# Side-chain changes in a nanobody against a YhcH/YjgK/YiaL family protein

The target was a bacterial YhcH/YjgK/YiaL family protein.

Target sequence: MVFGTIGTEYKYDLTEPKFQTAFAFLRRKDLADLPEGRIDLEHGVYANIQHYVTSPEETLPFETHDLAFDIHYMAEGEEYIGVYSREYLTVSVPHDDEKEWTLYHEPEFPGKVFLHTGEFLVVEPECAHKPRCSAGQCKAVKKIVMKVPV

Starting nanobody, numbered sequentially along the chain: EVQLVESGGGLVEAGGSLRLSCVASGLTLDRYDLAWFRQVPGQEREFVSHIGWILDFTYYADSVKGRFTISRDNAKNAMYLQMNELKPDDTAVYYCAADRYLGGIMTGSTDYAFWGQGTQVTVSS

Every structure and every conclusion about binding below came from computational prediction, not from measurement.

## Asp99Glu and Gly103Asp

In the binder's CDR3 loop, Asp99 formed a salt bridge with target Lys99, and the Gly103 backbone hydrogen-bonded to target Arg132. The calculation disfavored this variant relative to the starting design, which remained the incumbent.

Glu99 kept its salt bridge. Asp103 gained one with target Arg132 but also lay near target Glu63, so repulsion between the acids may have outweighed the gain.

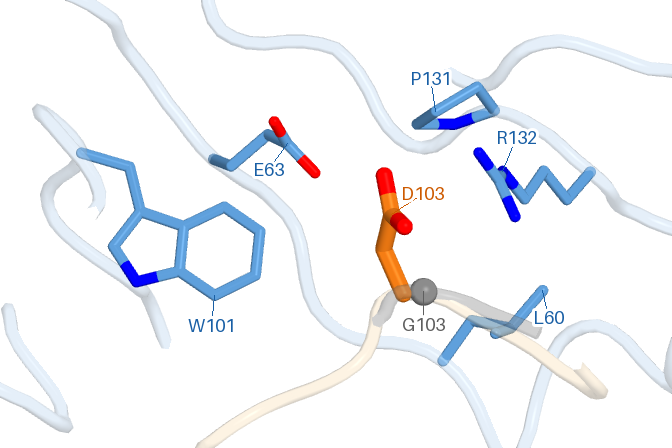
Gly103Asp near target Glu63, Trp101 and Arg132, with the old residue gray, the new one orange and target residues blue. Dashes in these pictures mark polar contacts in a single prediction; the description keeps to bonds found in a majority of the models.

## Tyr59Val and Asp99Trp

Tyr59, in CDR2, rested against target Val53, while Asp99 paired with target Lys99. Replacing both was strongly disfavored.

No reliable binding pose emerged. Shrinking the aromatic side chain or trading the charge for a bulky ring could each have been responsible.

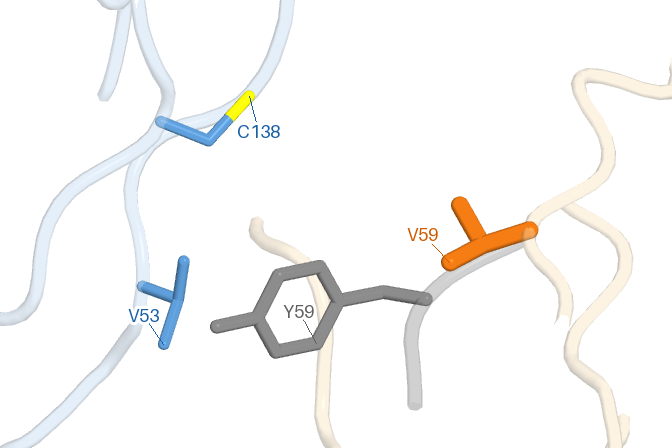
Tyr59Val beside target Val53 and Cys138.

## Ile54Pro and Tyr59Glu

Both changes lay in CDR2, where Ile54 touched target Thr59, Leu60 and Pro61, and Tyr59 covered target Val53. The calculation heavily disfavored the pair.

The variant could not be placed with confidence. Proline may have distorted the loop, and glutamate would be a poor partner for a nonpolar valine.

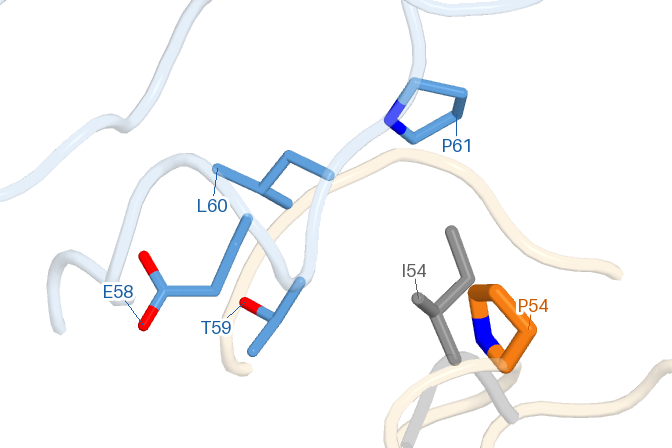
Ile54Pro, overlaid on the incumbent's pose, near target Thr59, Leu60 and Pro61.

## Ile54Tyr, Tyr101Arg and Asp111Asn

Ile54 lay along target residues 59 to 61. In CDR3, Tyr101 contacted target Pro61, Trp101 and Leu103 and hydrogen-bonded to target Glu63, while Asp111 sat near the like-charged target Glu36. The variant was neither favored nor disfavored, and the incumbent stayed.

Tyr54 still reached target Leu60 and Pro61, Arg101 only grazed target Trp101, and Asn111 hydrogen-bonded to target Glu36. Relief of repulsion may have offset the lost contacts.

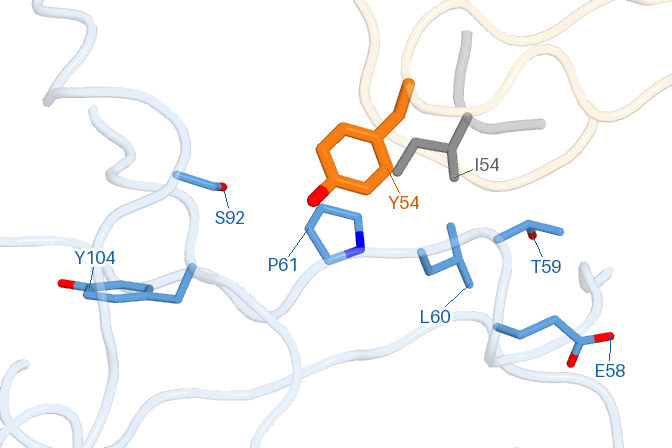
Ile54Tyr alongside target Thr59, Leu60 and Pro61.

## Gly103Asn, Gly104Gln and Thr107Leu

In CDR3, Gly103 bonded through its backbone to target Arg132. Gly104 only brushed target Val53, Ser55, Leu60 and Arg132, and Thr107 skimmed target residues 51 to 53. This variant was favored by the calculation and became the incumbent.

Asn103 hydrogen-bonded to target Thr59, and Gln104 lay against target Tyr52 and Arg132. Leu107 packed against target Tyr52 and Val53 and made a backbone hydrogen bond with target His51. The larger side chains probably filled unused space, though none could be credited individually.

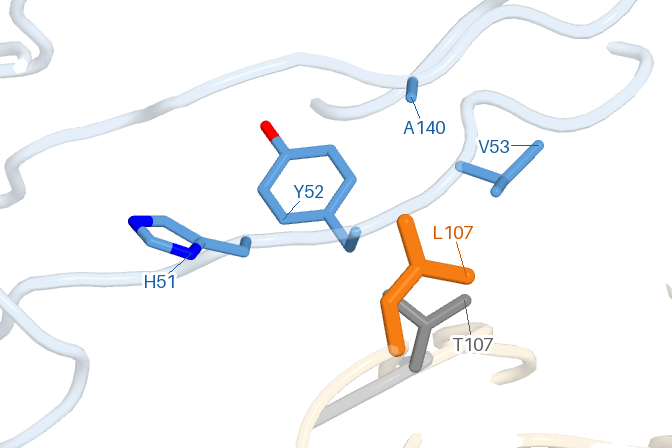
Thr107Leu next to target His51, Tyr52 and Val53.

## Leu102Val, Ile105Asp and Ser109Arg

Within CDR3, Leu102 nestled among target Pro61, Trp101 and Leu103, its backbone bonded to target Arg132. Ile105 met target Val53 through both side chain and backbone, and Ser109 hardly reached target Glu36. Together the changes were strongly disfavored.

The prediction gave no trustworthy pose. A shorter side chain at 102 or a charge against target Val53 could have undermined the hydrophobic packing.

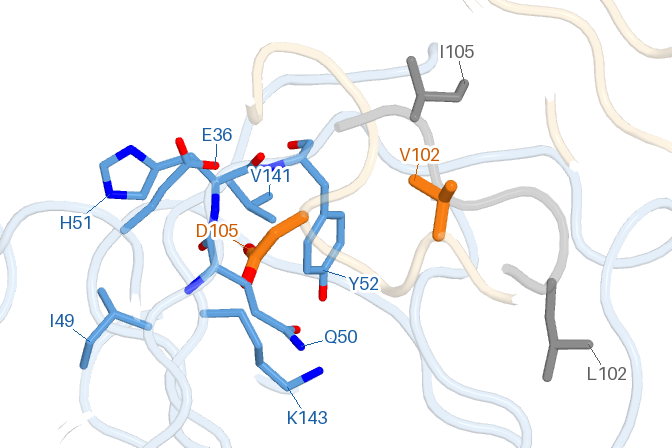
Ile105Asp and Leu102Val, overlaid on the incumbent's pose, with target residues including Gln50, His51 and Tyr52.

## Tyr59Phe, Leu102Phe and Thr110Gln

Tyr59 leaned on target Val53, Leu102 occupied the patch around target Trp101, and CDR3's Thr110 grazed target Glu36. The calculation disfavored this combination.

All three replacements kept their predecessors' contacts, so the contacts did not explain the result.

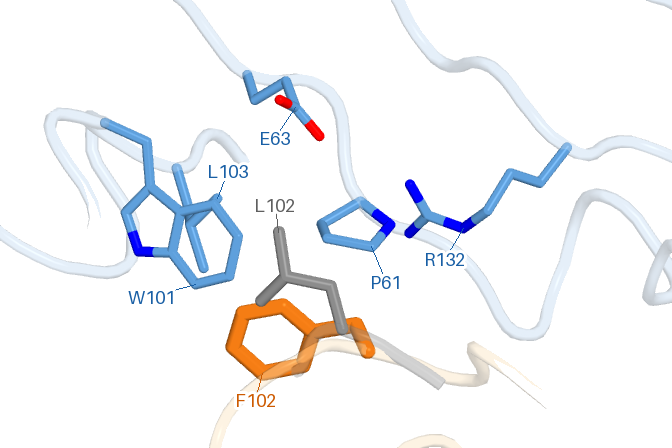
Leu102Phe among target Pro61, Trp101, Leu103 and Arg132.

## Tyr101Arg and Asp111Asn

In the incumbent, Tyr101 now made only glancing contact with target Trp101, and Asp111 still faced target Glu36. The calculation favored the pair, and both changes were carried forward.

Arg101 remained marginal, whereas Asn111 hydrogen-bonded to target Glu36. Binder Trp53 gained contact with target Leu103, and Asp99 lost its salt bridge to target Lys99. Removing the repulsion was the likeliest benefit, although it was not isolated. The same pair had brought no gain alongside Ile54Tyr in the starting design, suggesting that context mattered.

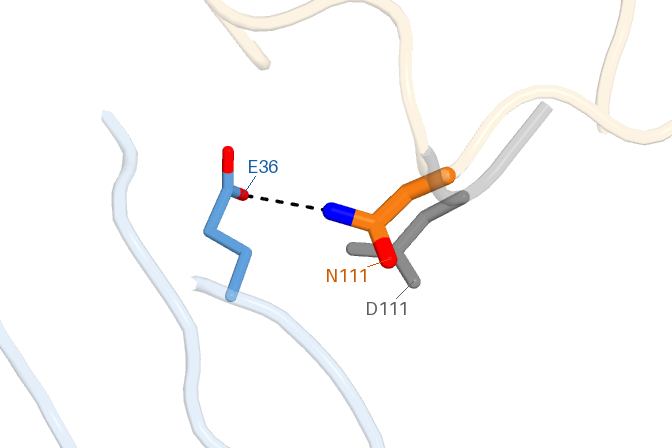
Asp111Asn opposite target Glu36.

## Trp53Asn and Ile54His

In CDR2, Trp53 touched target Leu103, and Ile54 touched target Thr59 and Pro61. The calculation had no real preference, so the incumbent was retained.

Asn53 found no stable partner, while His54 contacted target Thr59, Leu60 and Pro61. Either the tryptophan contributed little or the histidine compensated for it.

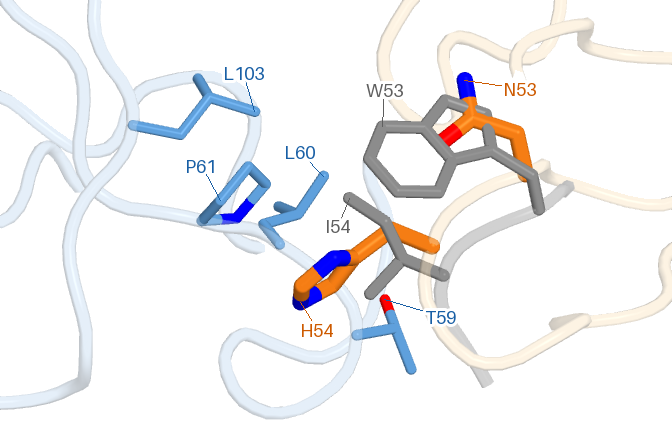
Ile54His and Trp53Asn with target Thr59, Leu60, Pro61 and Leu103.

## Arg31Val and Leu102Asp

Arg31, in CDR1, lay against target Val93, and Leu102 against target Pro61, Glu63, Trp101 and Leu103. This variant was disfavored by a wide margin.

Val31 made no lasting contact. Asp102 formed a salt bridge with target Arg132 but lost target Leu103 and sat close to target Glu63. Placing an acid in a largely nonpolar patch, beside another acid, probably cost more than the bridge returned.

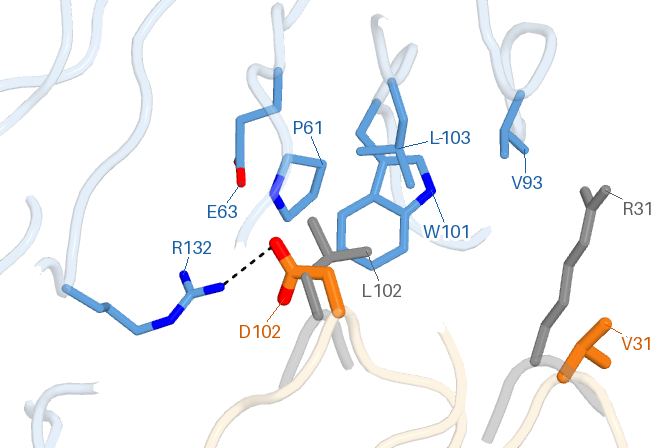
Leu102Asp and Arg31Val with target Glu63, Val93, Trp101 and Arg132.

## Leu55His and Gly108Ser

Leu55 of CDR2 rested on target Thr59, and Gly108 of CDR3 scarcely reached target Glu36. Favored by the calculation, this variant took over as the incumbent.

His55 kept the contact with target Thr59 and added a hydrogen bond to the backbone of target Glu58. Binder Phe57 and Asn103 gained contacts with target Ser55 and Leu60, respectively. Ser108 stayed peripheral, which made histidine the more plausible, though unproven, contributor.

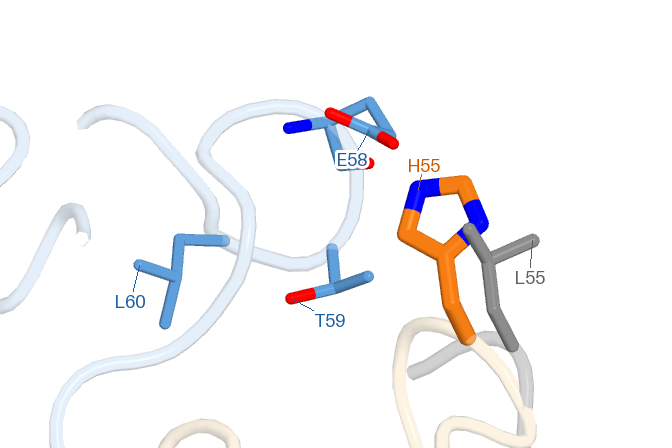
Leu55His beside target Glu58, Thr59 and Leu60.

## Arg31Glu, His55Ser and Ile105Leu

Arg31 contacted target Val93, His55 engaged target Glu58 and Thr59, and Ile105 paired with target Val53. The three changes were disfavored.

Leu105 preserved its contacts and Ser55 bonded to the backbone of target Thr59, but Glu31 approached target Asp96. Binder Arg100 also lost its salt bridge to target Glu98. Extra negative charge may have suited this acidic target loop poorly.

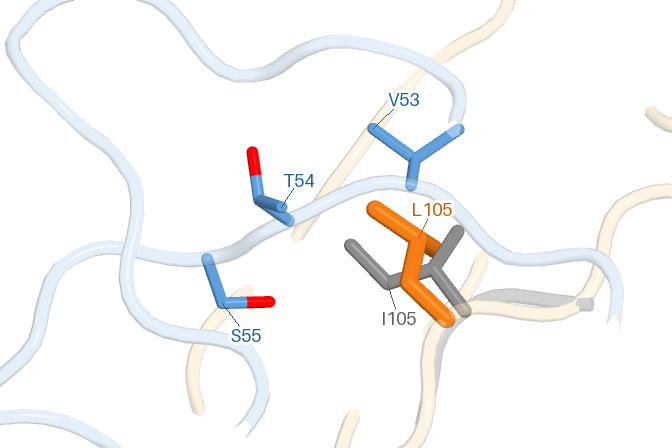
Ile105Leu alongside target Val53, Thr54 and Ser55.

## His55Lys and Gln104Gly

His55 bonded to the backbone of target Glu58, and Gln104 lay across target Tyr52 and Arg132. The calculation favored the incumbent over this variant.

Lys55 touched target Glu58 without the hydrogen bond, and Gly104 only brushed target Leu60 and Arg132. New contacts from binder Ile54 and Phe57 apparently did not repay these losses.

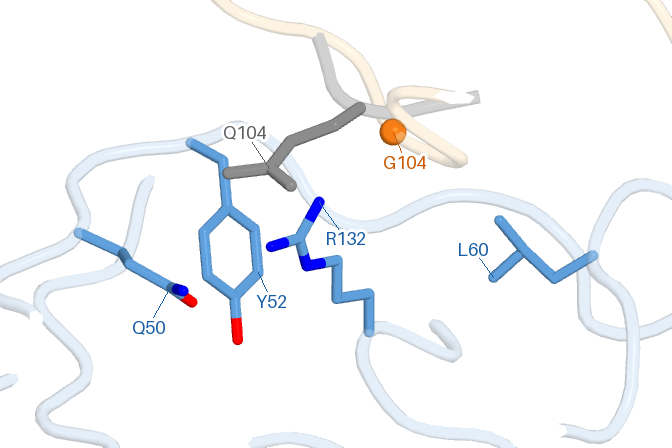
Gln104Gly near target Tyr52, Leu60 and Arg132.

## Arg101Tyr and Leu102Trp

Arg101 grazed target Trp101, while Leu102 filled the adjoining patch and bonded through its backbone to target Arg132. The pair was sharply disfavored.

Both new rings contacted target Trp101, but the backbone hydrogen bonds from binder residue 102 to target Arg132 and from binder Arg100 to target Lys99 disappeared. The added bulk may have displaced CDR3.

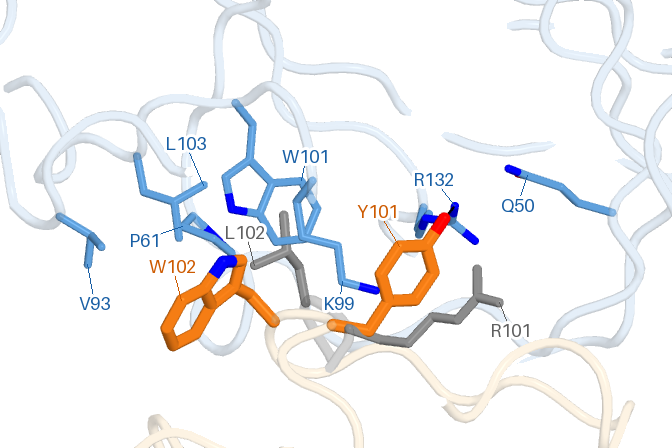
Leu102Trp and Arg101Tyr with target Pro61, Lys99, Trp101, Leu103 and Arg132.

## Leu102Met and Gln104Lys

Leu102 sat among target Pro61, Glu63, Trp101 and Leu103, and Gln104 against target Tyr52 and Arg132. The calculation strongly disfavored their replacement.

Met102 kept the same partners and Lys104 added a hydrogen bond to target Gln50, but binder Asn103 lost its hold on target Thr59 and Leu60. A lysine beside target Arg132 may have been unfavorable, although the contacts did not clearly explain so large a drop.

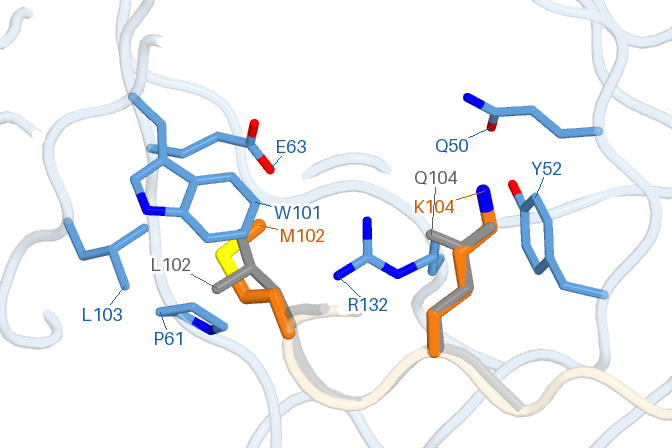
Leu102Met and Gln104Lys with target Gln50, Tyr52, Trp101 and Arg132.

## Phe57Leu and Leu102Pro

Phe57, in CDR2, spanned target Ser55, Pro56 and Thr59, and Leu102 occupied the patch around target Trp101. This variant was heavily disfavored by the calculation.

Leu57 reached only target Thr59. Pro102 kept the backbone bond to target Arg132 but packed only against target Trp101. Thinner packing in both loops was the likely cause.

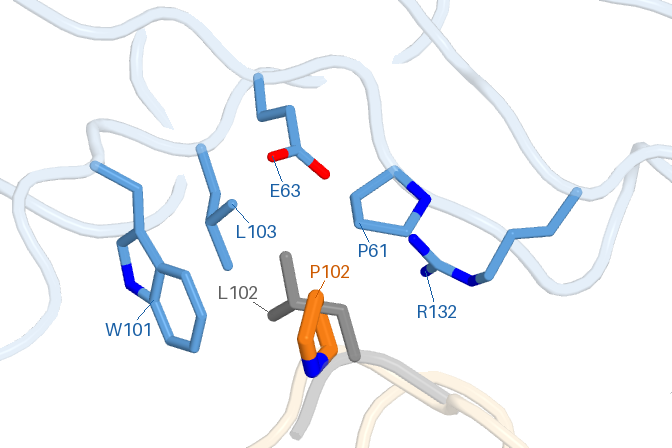
Leu102Pro among target Pro61, Trp101, Leu103 and Arg132.

## Arg101Ser and Ser108Asn

These CDR3 residues lightly touched the target, Arg101 at Trp101 and Ser108 at Glu36. The calculation rated the variant about level with the incumbent, which stayed.

Ser101 remained marginal, and Asn108 hydrogen-bonded to target Glu36 without evident benefit. Position 101 seemed not to require arginine.

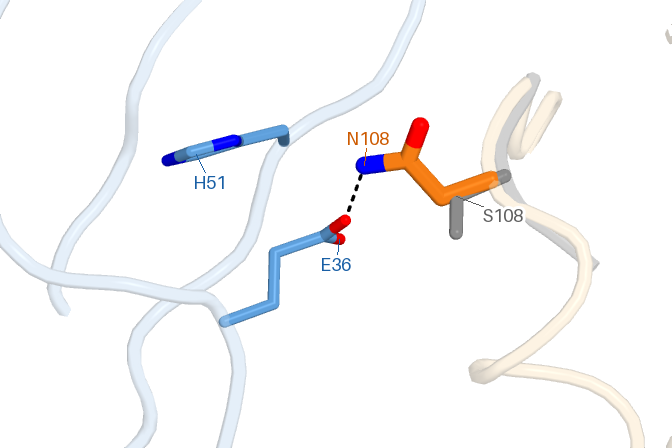
Ser108Asn near target Glu36 and His51.

## Arg31Lys and Tyr59Ile

Arg31 rested on target Val93, and Tyr59 on target Val53. The calculation disfavored this pair by a large margin.

No dependable pose was found, as in every variant that removed the ring at binder position 59. The variant with phenylalanine had kept its pose, suggesting that the ring mattered, although Tyr59 was never changed alone.

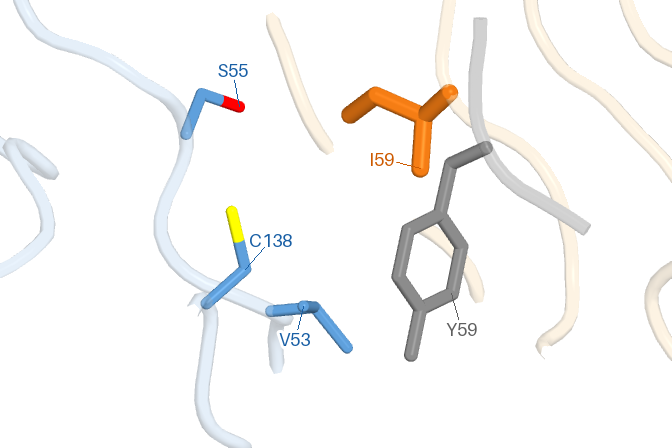
Tyr59Ile beside target Val53, Ser55 and Cys138.

## The overall best design

The best design carried Leu55His, Tyr101Arg, Gly103Asn, Gly104Gln, Thr107Leu, Gly108Ser and Asp111Asn. It was strongly favored over the start, and its interface was predicted with confidence.

Final sequence: EVQLVESGGGLVEAGGSLRLSCVASGLTLDRYDLAWFRQVPGQEREFVSHIGWIHDFTYYADSVKGRFTISRDNAKNAMYLQMNELKPDDTAVYYCAADRRLNQIMLSSTNYAFWGQGTQVTVSS

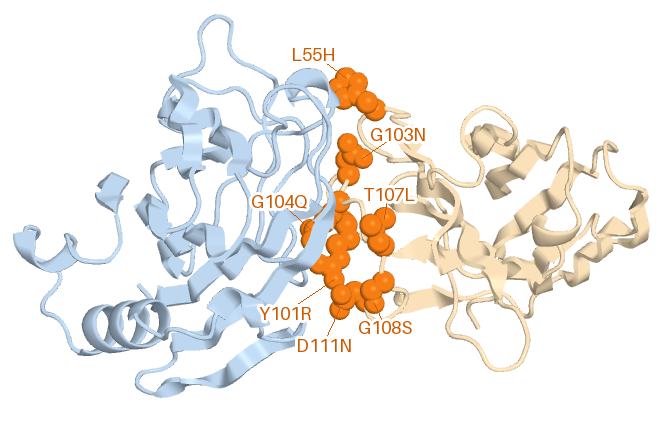
The final complex, with the target pale blue, the binder pale orange and the changed side chains as orange spheres.

## What this target wanted from a binder

Changes always came in groups, so preferences at single positions remained inferences. The predictions favored a hydrophobic center: binder Leu102 against target Pro61, Trp101 and Leu103, with Ile105, Leu107 and an aromatic residue at binder position 59 around target Val53. Every variant that replaced Leu102 was disfavored.

Around that center, the favored design used mostly uncharged side chains: His55 bonded to the backbone of target Glu58, Phe57 covered target Pro56, Asn103 bonded to target Thr59, Gln104 lay on target Tyr52 and Arg132, and Asn111 bonded to target Glu36. Binder Arg100 supplied positive charge for target Asp96 and Glu98. Binder positions 53, 101 and 108 appeared more tolerant.

The predictions argued against acids at binder positions 31, 102, 103 and 111, each near a target acid, even where a new salt bridge formed. They also disfavored variants that removed the ring at binder position 57 or 59, put proline at 54 or 102, or placed a charge at 104 or 105.